User: A glutamate on a target loop sits amid tyrosine and arginine side chains from my starting nanobody. The target is a Virgibacillus protein of the glyoxalase/bleomycin resistance protein/dioxygenase superfamily, possibly a single domain of it.

Target: MAFYYEKLDHVQLTAPKDEEQTAKAIYVHVLGFKEMNKPENLQKNGGIWLQSGDVHIHICVEEPFVPARKAHPAIYVKHLDELKQYLQDHDVAYLEDERWPNYKRFYVSDPFGNRLEFLEKS

Starting nanobody: QVQLQESGGGLVQPGGSLRLSCAASGTFDTNYYQGWYRQAPGKERELVASIFGRVLTVYAESVEGRFTISRDNVKNTLYLQMNSLKPEDTAMYYCRDGKTQSWGQGTQVTVSS

Predicted structure:
């Protein structure tokens, strides 16, 4: 074939209108993502773009807002146990899952009910 | 749908304090945000403060250090303690539940000499 899929460039999640500061509380101030500049022509739409290394998350405004029930990104994390301890230290709830052999993983919900999966190979 | 009822607004002098209350018809789900918002005449509604989980709070820059959001799930009530009030804090204040996207009816805060 004359093309190939190279990588997942970003994942889009949604949030209610005017909640960018609420999103930053978890994604920037706890999870350590950096807020990235949006192209000028997209800034009026609200939302935020987030980056940590090669991990890119776009939070866009959705009205009416309804979080996905099951659909979610999964983020591979080096030193996952350190992230777990860090979340505990910040009183961020997580739900562990051991059903996948040879992987450690847990789920975190953002303030809007979006699910995030964090995992590492054992 | 959760029903939300704000109270505790009123007229206060600059430098004064008020505590707003938002009574909910059910328990707030701490896995979602709840927040206080305000709207002054001729302006858009803006975030004042939000709370997520037990301790994660966000404040508008204009109120940081003066206002404190808290939640009491025994009483099903969200609070906003407002200290060192300024005329610029004059607005209708609204409570919101992030899980249901519900709004309260609002309580007026007026800060004038």
């Amino acid at each position: 074939m004359a093309f190939y899929y190279e990588k997942l460039d970003h994942v889009q999640l949604t949030a209610p209108k005017d909640e960018e500061q609420t999103a930053k509380a978890i994604y920037v101030h706890v999870l350590g993502f950096k807020e990235m500049n949006k192209p000028e022509n997209l800034q009026k739409n609200g939302g935020i773009w987030l980056q940590s290394g090669d991990v890119h998350i776009h939070i866009c405004v959705e009205e009416p807002f309804v979080p996905a029930r099951k659909a979610h990104p999964a983020i591979y994390v080096k030193h996952l146990d350190e992230l777990k301890q860090y979340l505990q230290d910040h009183d961020v709830a997580y739900l562990e899952d051991e059903r996948w052999p040879n992987y450690k993983r847990f789920y975190v919900s953002d303030p809007f009910g979006n699910r995030l999966e964090f995992l590492e190979k054992s | 749908q959760v029903q939300l009822q704000e109270s505790g607004g009123g007229l206060v002098q600059p430098g004064g304090s008020l505590r707003l209350s938002c009574a909910a018809s059910g328990t707030f789900d701490t896995n979602y945000y709840q927040g206080w918002y305000r709207q002054a005449p001729g302006k858009e509604r803006e975030l004042v403060a939000s709370i997520f989980g037990r301790v994660l709070t966000v404040y508008a820059e204009s109120v940081e250090g003066r206002f404190t959001i808290s939640r009491d799930n025994v009483k099903n009530t969200l609070y906003l303690q407002m200290n060192s009030l300024k005329p610029e804090d004059t607005a209708m204040y609204y409570c919101r539940d992030g899980k249901t996207q519900s709004w309260g009816q609002g309580t007026q805060v007026t800060v004038s000499s």

How do they meet?

Model: All structures and binding outcomes here are computed, not measured. Numbering is sequential along each chain, with no antibody scheme. That glutamate, E19, hydrogen-bonds to the binder's Y33 and Y37 and forms a salt bridge with its R96. The binder's CDR1 covers the target's P111–G113 loop, while CDR2 lies along the Q21–I26 helix and reaches D91.

User: Does Y32F/Q101R sacrifice binding strength?

Model: Yes, a great deal is predicted to go, and the starting design remains the incumbent. Y32 in CDR1 originally rests on target F112 and G113, and Q101 in CDR3 on target P16. The variant has no reliable placement, so its contacts cannot explain the loss.

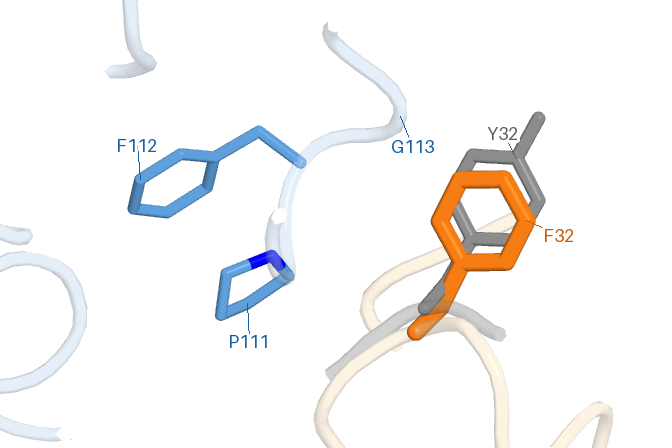
Y32F beside target P111, F112 and G113, with the old side chain gray, the new one orange and target residues blue. The close-ups each come from a single predicted structure, whose polar contacts are dashed; some don't hold up in repeat predictions, and the text doesn't count them.

User: Would you expect Y32F/L56I to help this binder engage the target?

Model: Yes, it is predicted to help, and this becomes the incumbent. F32 keeps target F112 and G113, a largely nonpolar surface that may have no use for a hydroxyl. In CDR2, I56 keeps target A25 but gives up I26 and V30. Neither edit is isolated, though this round casts suspicion on Q101R in the previous one.

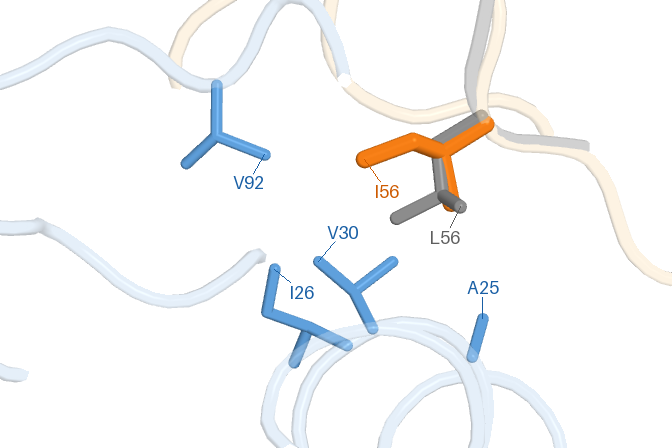
L56I near target A25, I26, V30 and V92.

User: Real talk, is Y33T/I56T bad news for binding?

Model: Yes, predicted binding suffers badly, and no dependable pose emerges. In the incumbent, Y33 nestles among target P16, E19, T22, P111 and F112. Threonine is probably too short to fill that space, and it also offers target A25 less hydrocarbon than I56 does.

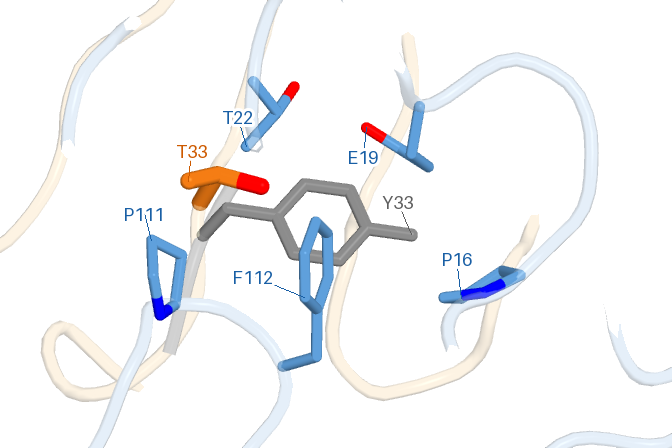
Y33T among target P16, E19, T22, P111 and F112.

User: Does G53Q/K99R cost any strength?

Model: No, predicted strength improves, and both edits join the incumbent. Neither old residue has a lasting target contact. Q53 in CDR2 now leans on target A93 and hydrogen-bonds to its backbone, R99 in CDR3 grazes target P67, and the binder's F52 picks up target S109. The glutamine's new reach is a plausible cause, but the edits arrive together.

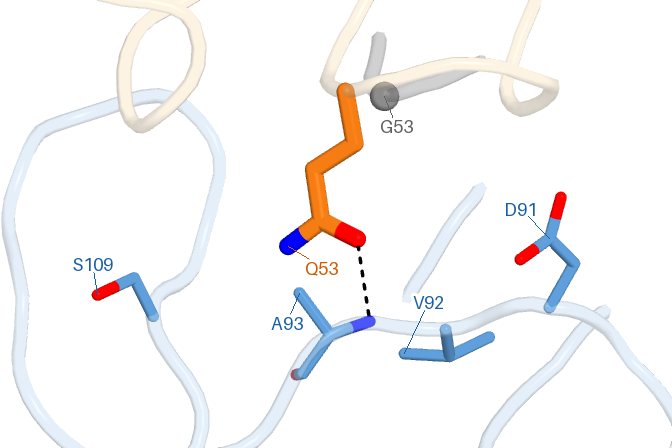
G53Q near target D91, V92, A93 and S109.

User: Would you expect N31R/Y33F to help engagement?

Model: No, it is predicted to hinder it. R31 in CDR1 only brushes target S109–P111 and G113, just as asparagine does. F33 keeps the ring contacts and the backbone hydrogen bond to target P111, but has no hydroxyl for target E19. That missing bond is the likelier explanation.

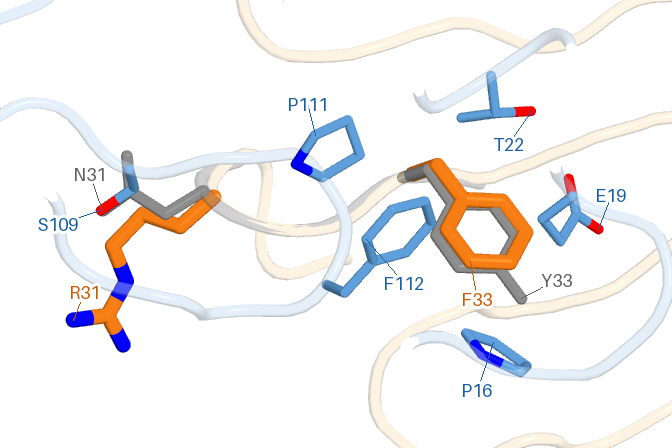
Y33F and N31R with target P16, E19, T22, S109, P111 and F112.

User: Is G98I/R99V bad news for binding?

Model: Yes, very bad in the prediction. These CDR3 positions only skim target F65 and P67 in the incumbent, and the variant has no trustworthy pose to inspect. Glycine permits backbone angles that branched side chains resist, so the loop's shape may be disturbed.

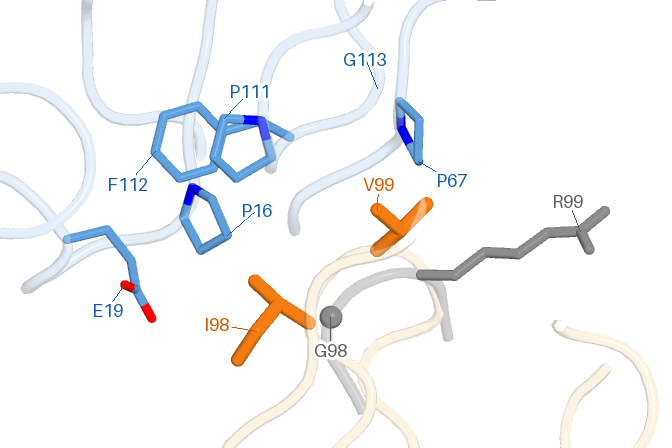
R99V and G98I with target P16, E19, P67, P111, F112 and G113.

User: Does Y33R/R99S sacrifice strength?

Model: Yes, the computed loss is large. R33 forms a salt bridge with target E19 but leaves P16 and T22, and S99 loses the light touch on target P67. The binder's S50 loses its hydrogen bond to target T22, its Q101 leaves target P16, and its E44 comes close to the like-charged target D18. A new charge pair apparently cannot offset all that.

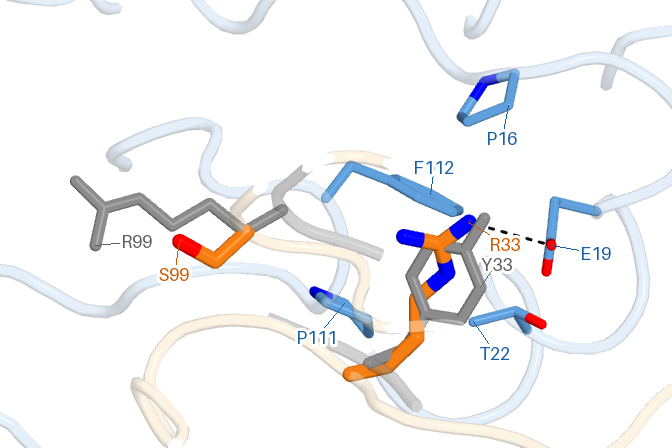
Y33R and R99S with target P16, E19, T22, P111 and F112.

User: Should F32R/S50G help the binder engage?

Model: No, it is expected to hinder engagement severely. R32 keeps target F112 and G113 but loses P67, which the incumbent's F32 also covers. G50 in CDR2 cannot make serine's hydrogen bond to target T22. The binder's Q101 gains a bond to the target F65 backbone, but its Y33 and F52 lose contacts. Either the missing ring or the missing hydroxyl could be responsible.

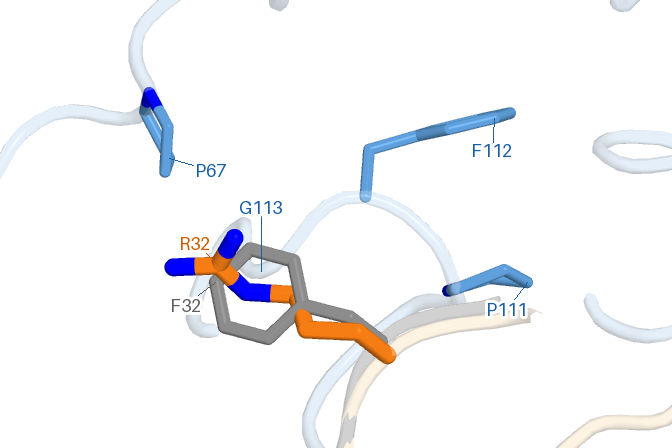
F32R beside target P67, P111, F112 and G113.

User: Real talk, is V55S/V58A bad news?

Model: No, good news: predicted binding rises, and this is the new incumbent. S55 only grazes target D91, where valine presses against it. A58 retains target Q21, and the binder's I56 reaches target I26. Smaller side chains may let CDR2 settle against the helix, and serine may be a better neighbour for an aspartate.

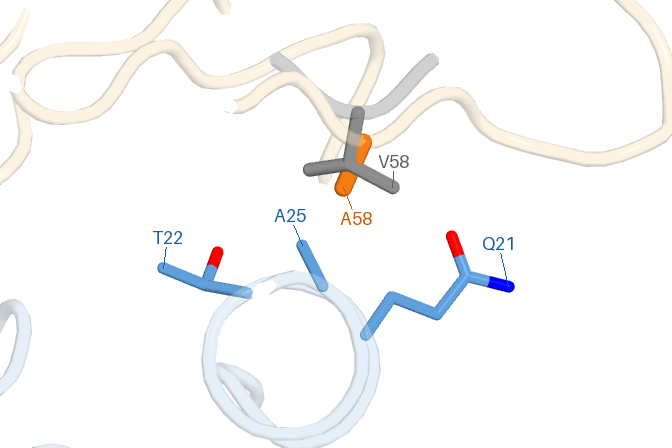
V58A near target Q21, T22 and A25.

User: Does S50Y/I56L give up strength?

Model: Yes, predicted strength drops sharply. Y50 lies against target T22 and A25 without serine's hydrogen bond, and L56 moves from target A25 and I26 to V92. Despite new contacts elsewhere, the binder's Y33, F52 and A58 lose target P16, I26 and Q21, respectively. Leucine is accommodated at 56 in the starting design, so I suspect the bulky tyrosine displaces CDR2.

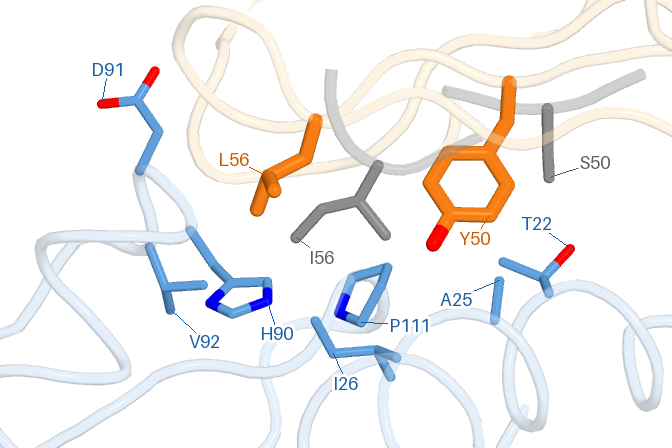
I56L and S50Y with target T22, A25, I26, H90, D91, V92 and P111.

User: Would you expect Q53L/R54K to help?

Model: No, predicted engagement seems about the same, so the incumbent stays. L53 trades the hydrogen bond and contact with target A93 for packing against V92. K54 in CDR2 still touches target D91, but without arginine's salt bridge. Nonpolar contact may compensate, or these polar bonds may be worth little.

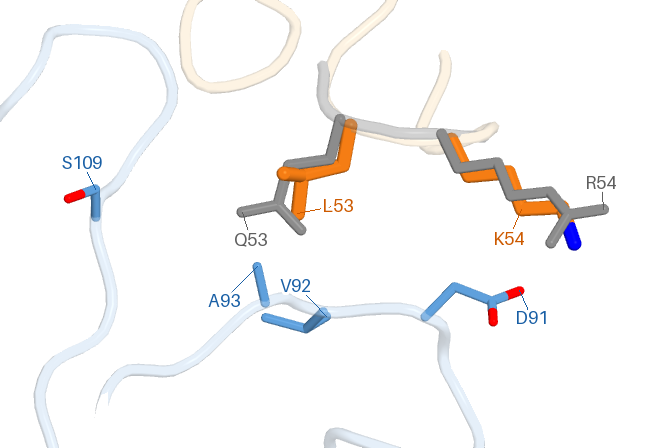
Q53L and R54K near target D91, V92, A93 and S109.

User: Is Y33R/Y59R bad news for binding?

Model: Yes, modelled binding suffers greatly. R33 again pairs with target E19 and loses P16, while R59 in CDR2 grazes target Q21, where tyrosine has no stable contact. The binder's E44 gains a salt bridge to target K17, but its F32, I56 and Q101 all lose packing. Both rounds with R33 suggest that charge is a poor substitute for the ring's fit.

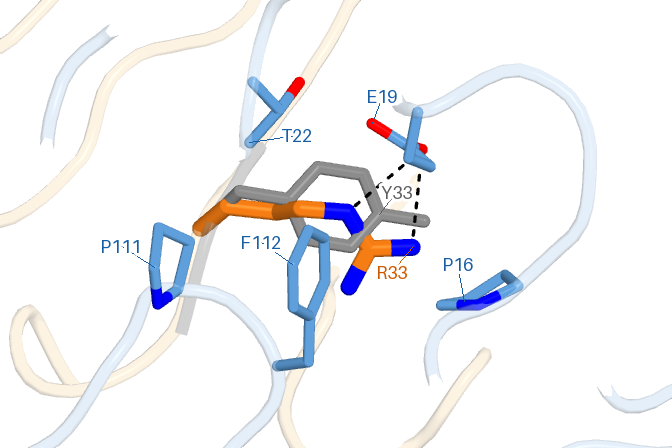
Y33R among target P16, E19, T22, P111 and F112.

User: Does F52V/R54P sacrifice strength?

Model: Yes, heavily, by prediction. F52 in CDR2 spans target I26, D110 and P111, whereas valine reaches only P111. P54 loses the salt bridge to target D91, and the binder's Q53 shifts from target A93 to D91. Since that bridge is dispensable in Q53L/R54K, the lost ring or proline's rigid backbone looks more suspect.

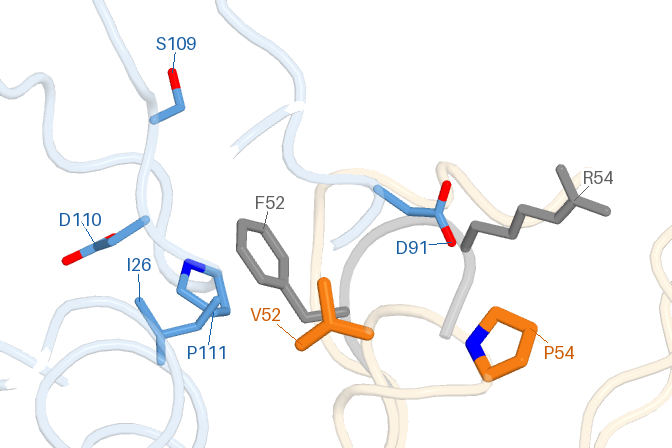
F52V and R54P with target I26, D91, S109, D110 and P111.

User: Would Y59R/G98P help engagement?

Model: No, it is predicted to hinder it. Position 59 makes no lasting target contact either way. P98 sits more firmly on target F65 than glycine does, but the binder's Q101 loses both F65 and P16 on the target. Proline may reshape CDR3 at its neighbour's expense.

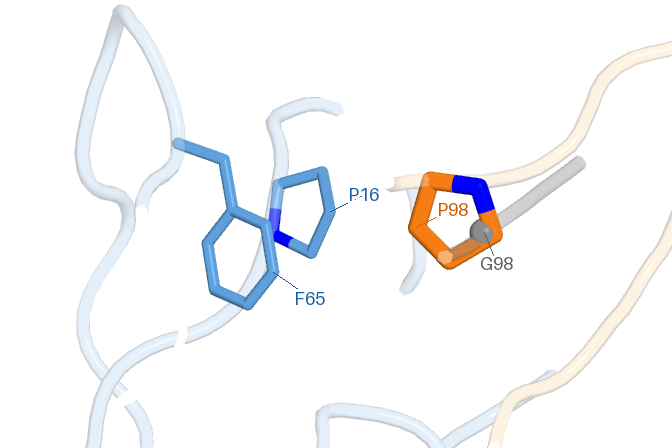
G98P near target P16 and F65.

User: Real talk, is F32K/A58T bad news?

Model: Yes, predicted binding falls a long way. Like arginine there, K32 keeps target F112 and G113 but loses P67, suggesting that this patch prefers a ring to a flexible, charged chain. T58 adds target A25 to its Q21 contact, while the binder's I56 loses target I26, so crowding may contribute too.

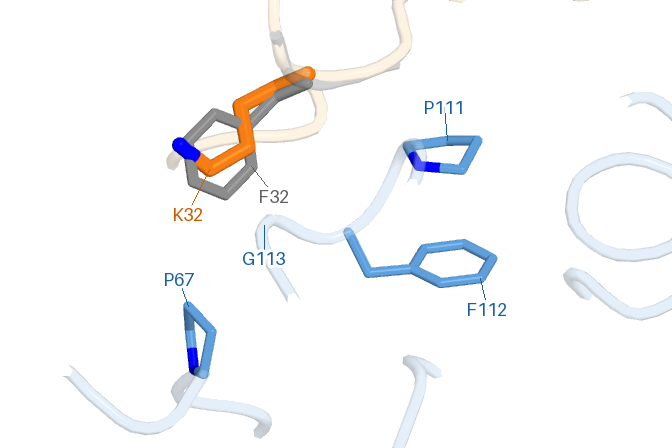
F32K beside target P67, P111, F112 and G113.

User: Does I56K/G98L cost strength?

Model: Yes, the predicted cost is steep. K56 abandons target A25 and I26 for V30 and a hydrogen bond to the H90 backbone. L98 goes beyond glycine's faint touch to cover target P16, F65 and F112, but the binder's Y33 and Q101 lose P16, and its Y37 loses packing against target E19. The new contacts seem to displace more useful ones.

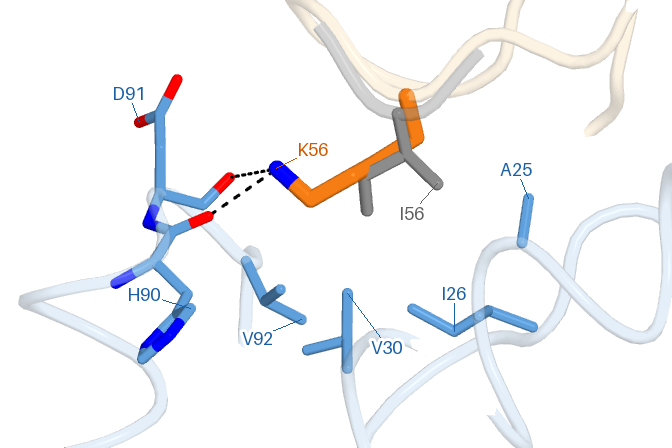
I56K near target A25, I26, V30, H90, D91 and V92.

User: Would you expect N31L/Q53I to help?

Model: No, the prediction is weaker engagement. L31 brushes only target D110 and P111, losing faint contacts with S109 and G113. I53 swaps target A93 for V92, and the binder's R54 loses its salt bridge to target D91. Q53L/R54K makes similar trades at no evident cost, so the contacts do not fully explain this result.

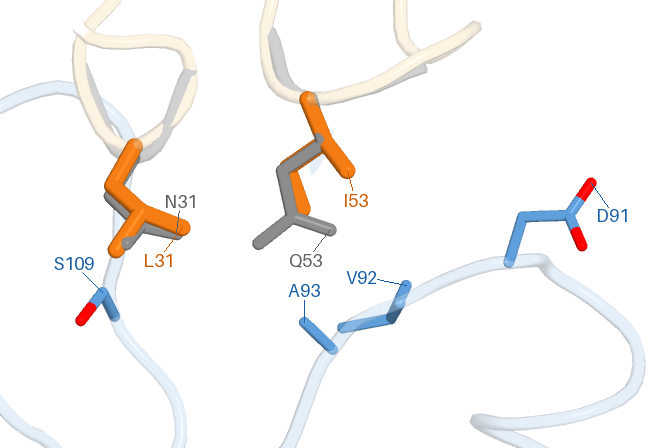
Q53I and N31L with target D91, V92, A93 and S109.

User: Which design comes out best?

Model: The incumbent carrying Y32F/G53Q/V55S/L56I/V58A/K99R. It is predicted to bind far better than the starting design, with a confidently modelled interface.

Its sequence: QVQLQESGGGLVQPGGSLRLSCAASGTFDTNFYQGWYRQAPGKERELVASIFQRSITAYAESVEGRFTISRDNVKNTLYLQMNSLKPEDTAMYYCRDGRTQSWGQGTQVTVSS

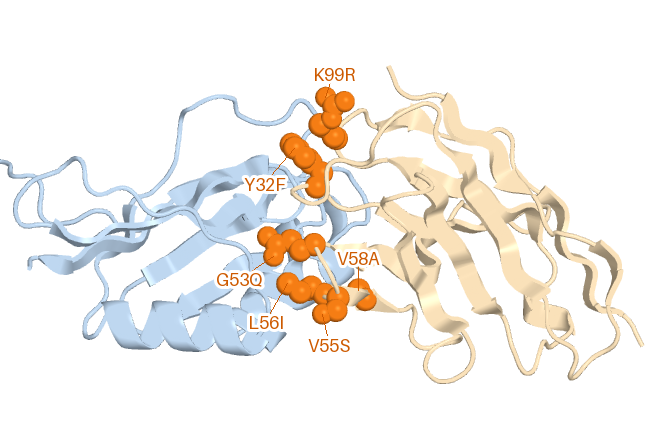
The whole final complex, with the target pale blue, the binder pale orange and side chains that differ from the start as orange spheres.

User: What does this target want from a binder?

Model: Every round pairs edits, so single-position preferences are inferences. The predictions favor aromatic rings around the target's P111–G113 loop: F32, F52 and especially Y33, whose hydroxyl joins the binder's Y37 in bonding to target E19. Along the target helix, they favor a small hydrogen-bonding S50 at T22, a nonpolar I56 on A25 and I26, and a small A58 at Q21.

Near target D91–A93, the binder's Q53 and R54 supply polar bonds beside a small S55, though leucine and lysine together do about as well at 53 and 54. In CDR3, the predictions favor keeping G98 flexible and Q101 against target P16 and F65. They disfavor positive charges at binder positions 32, 33 and 56, shrinking the rings, and bulk at 50 or 98 that gains contacts by dislodging its neighbours.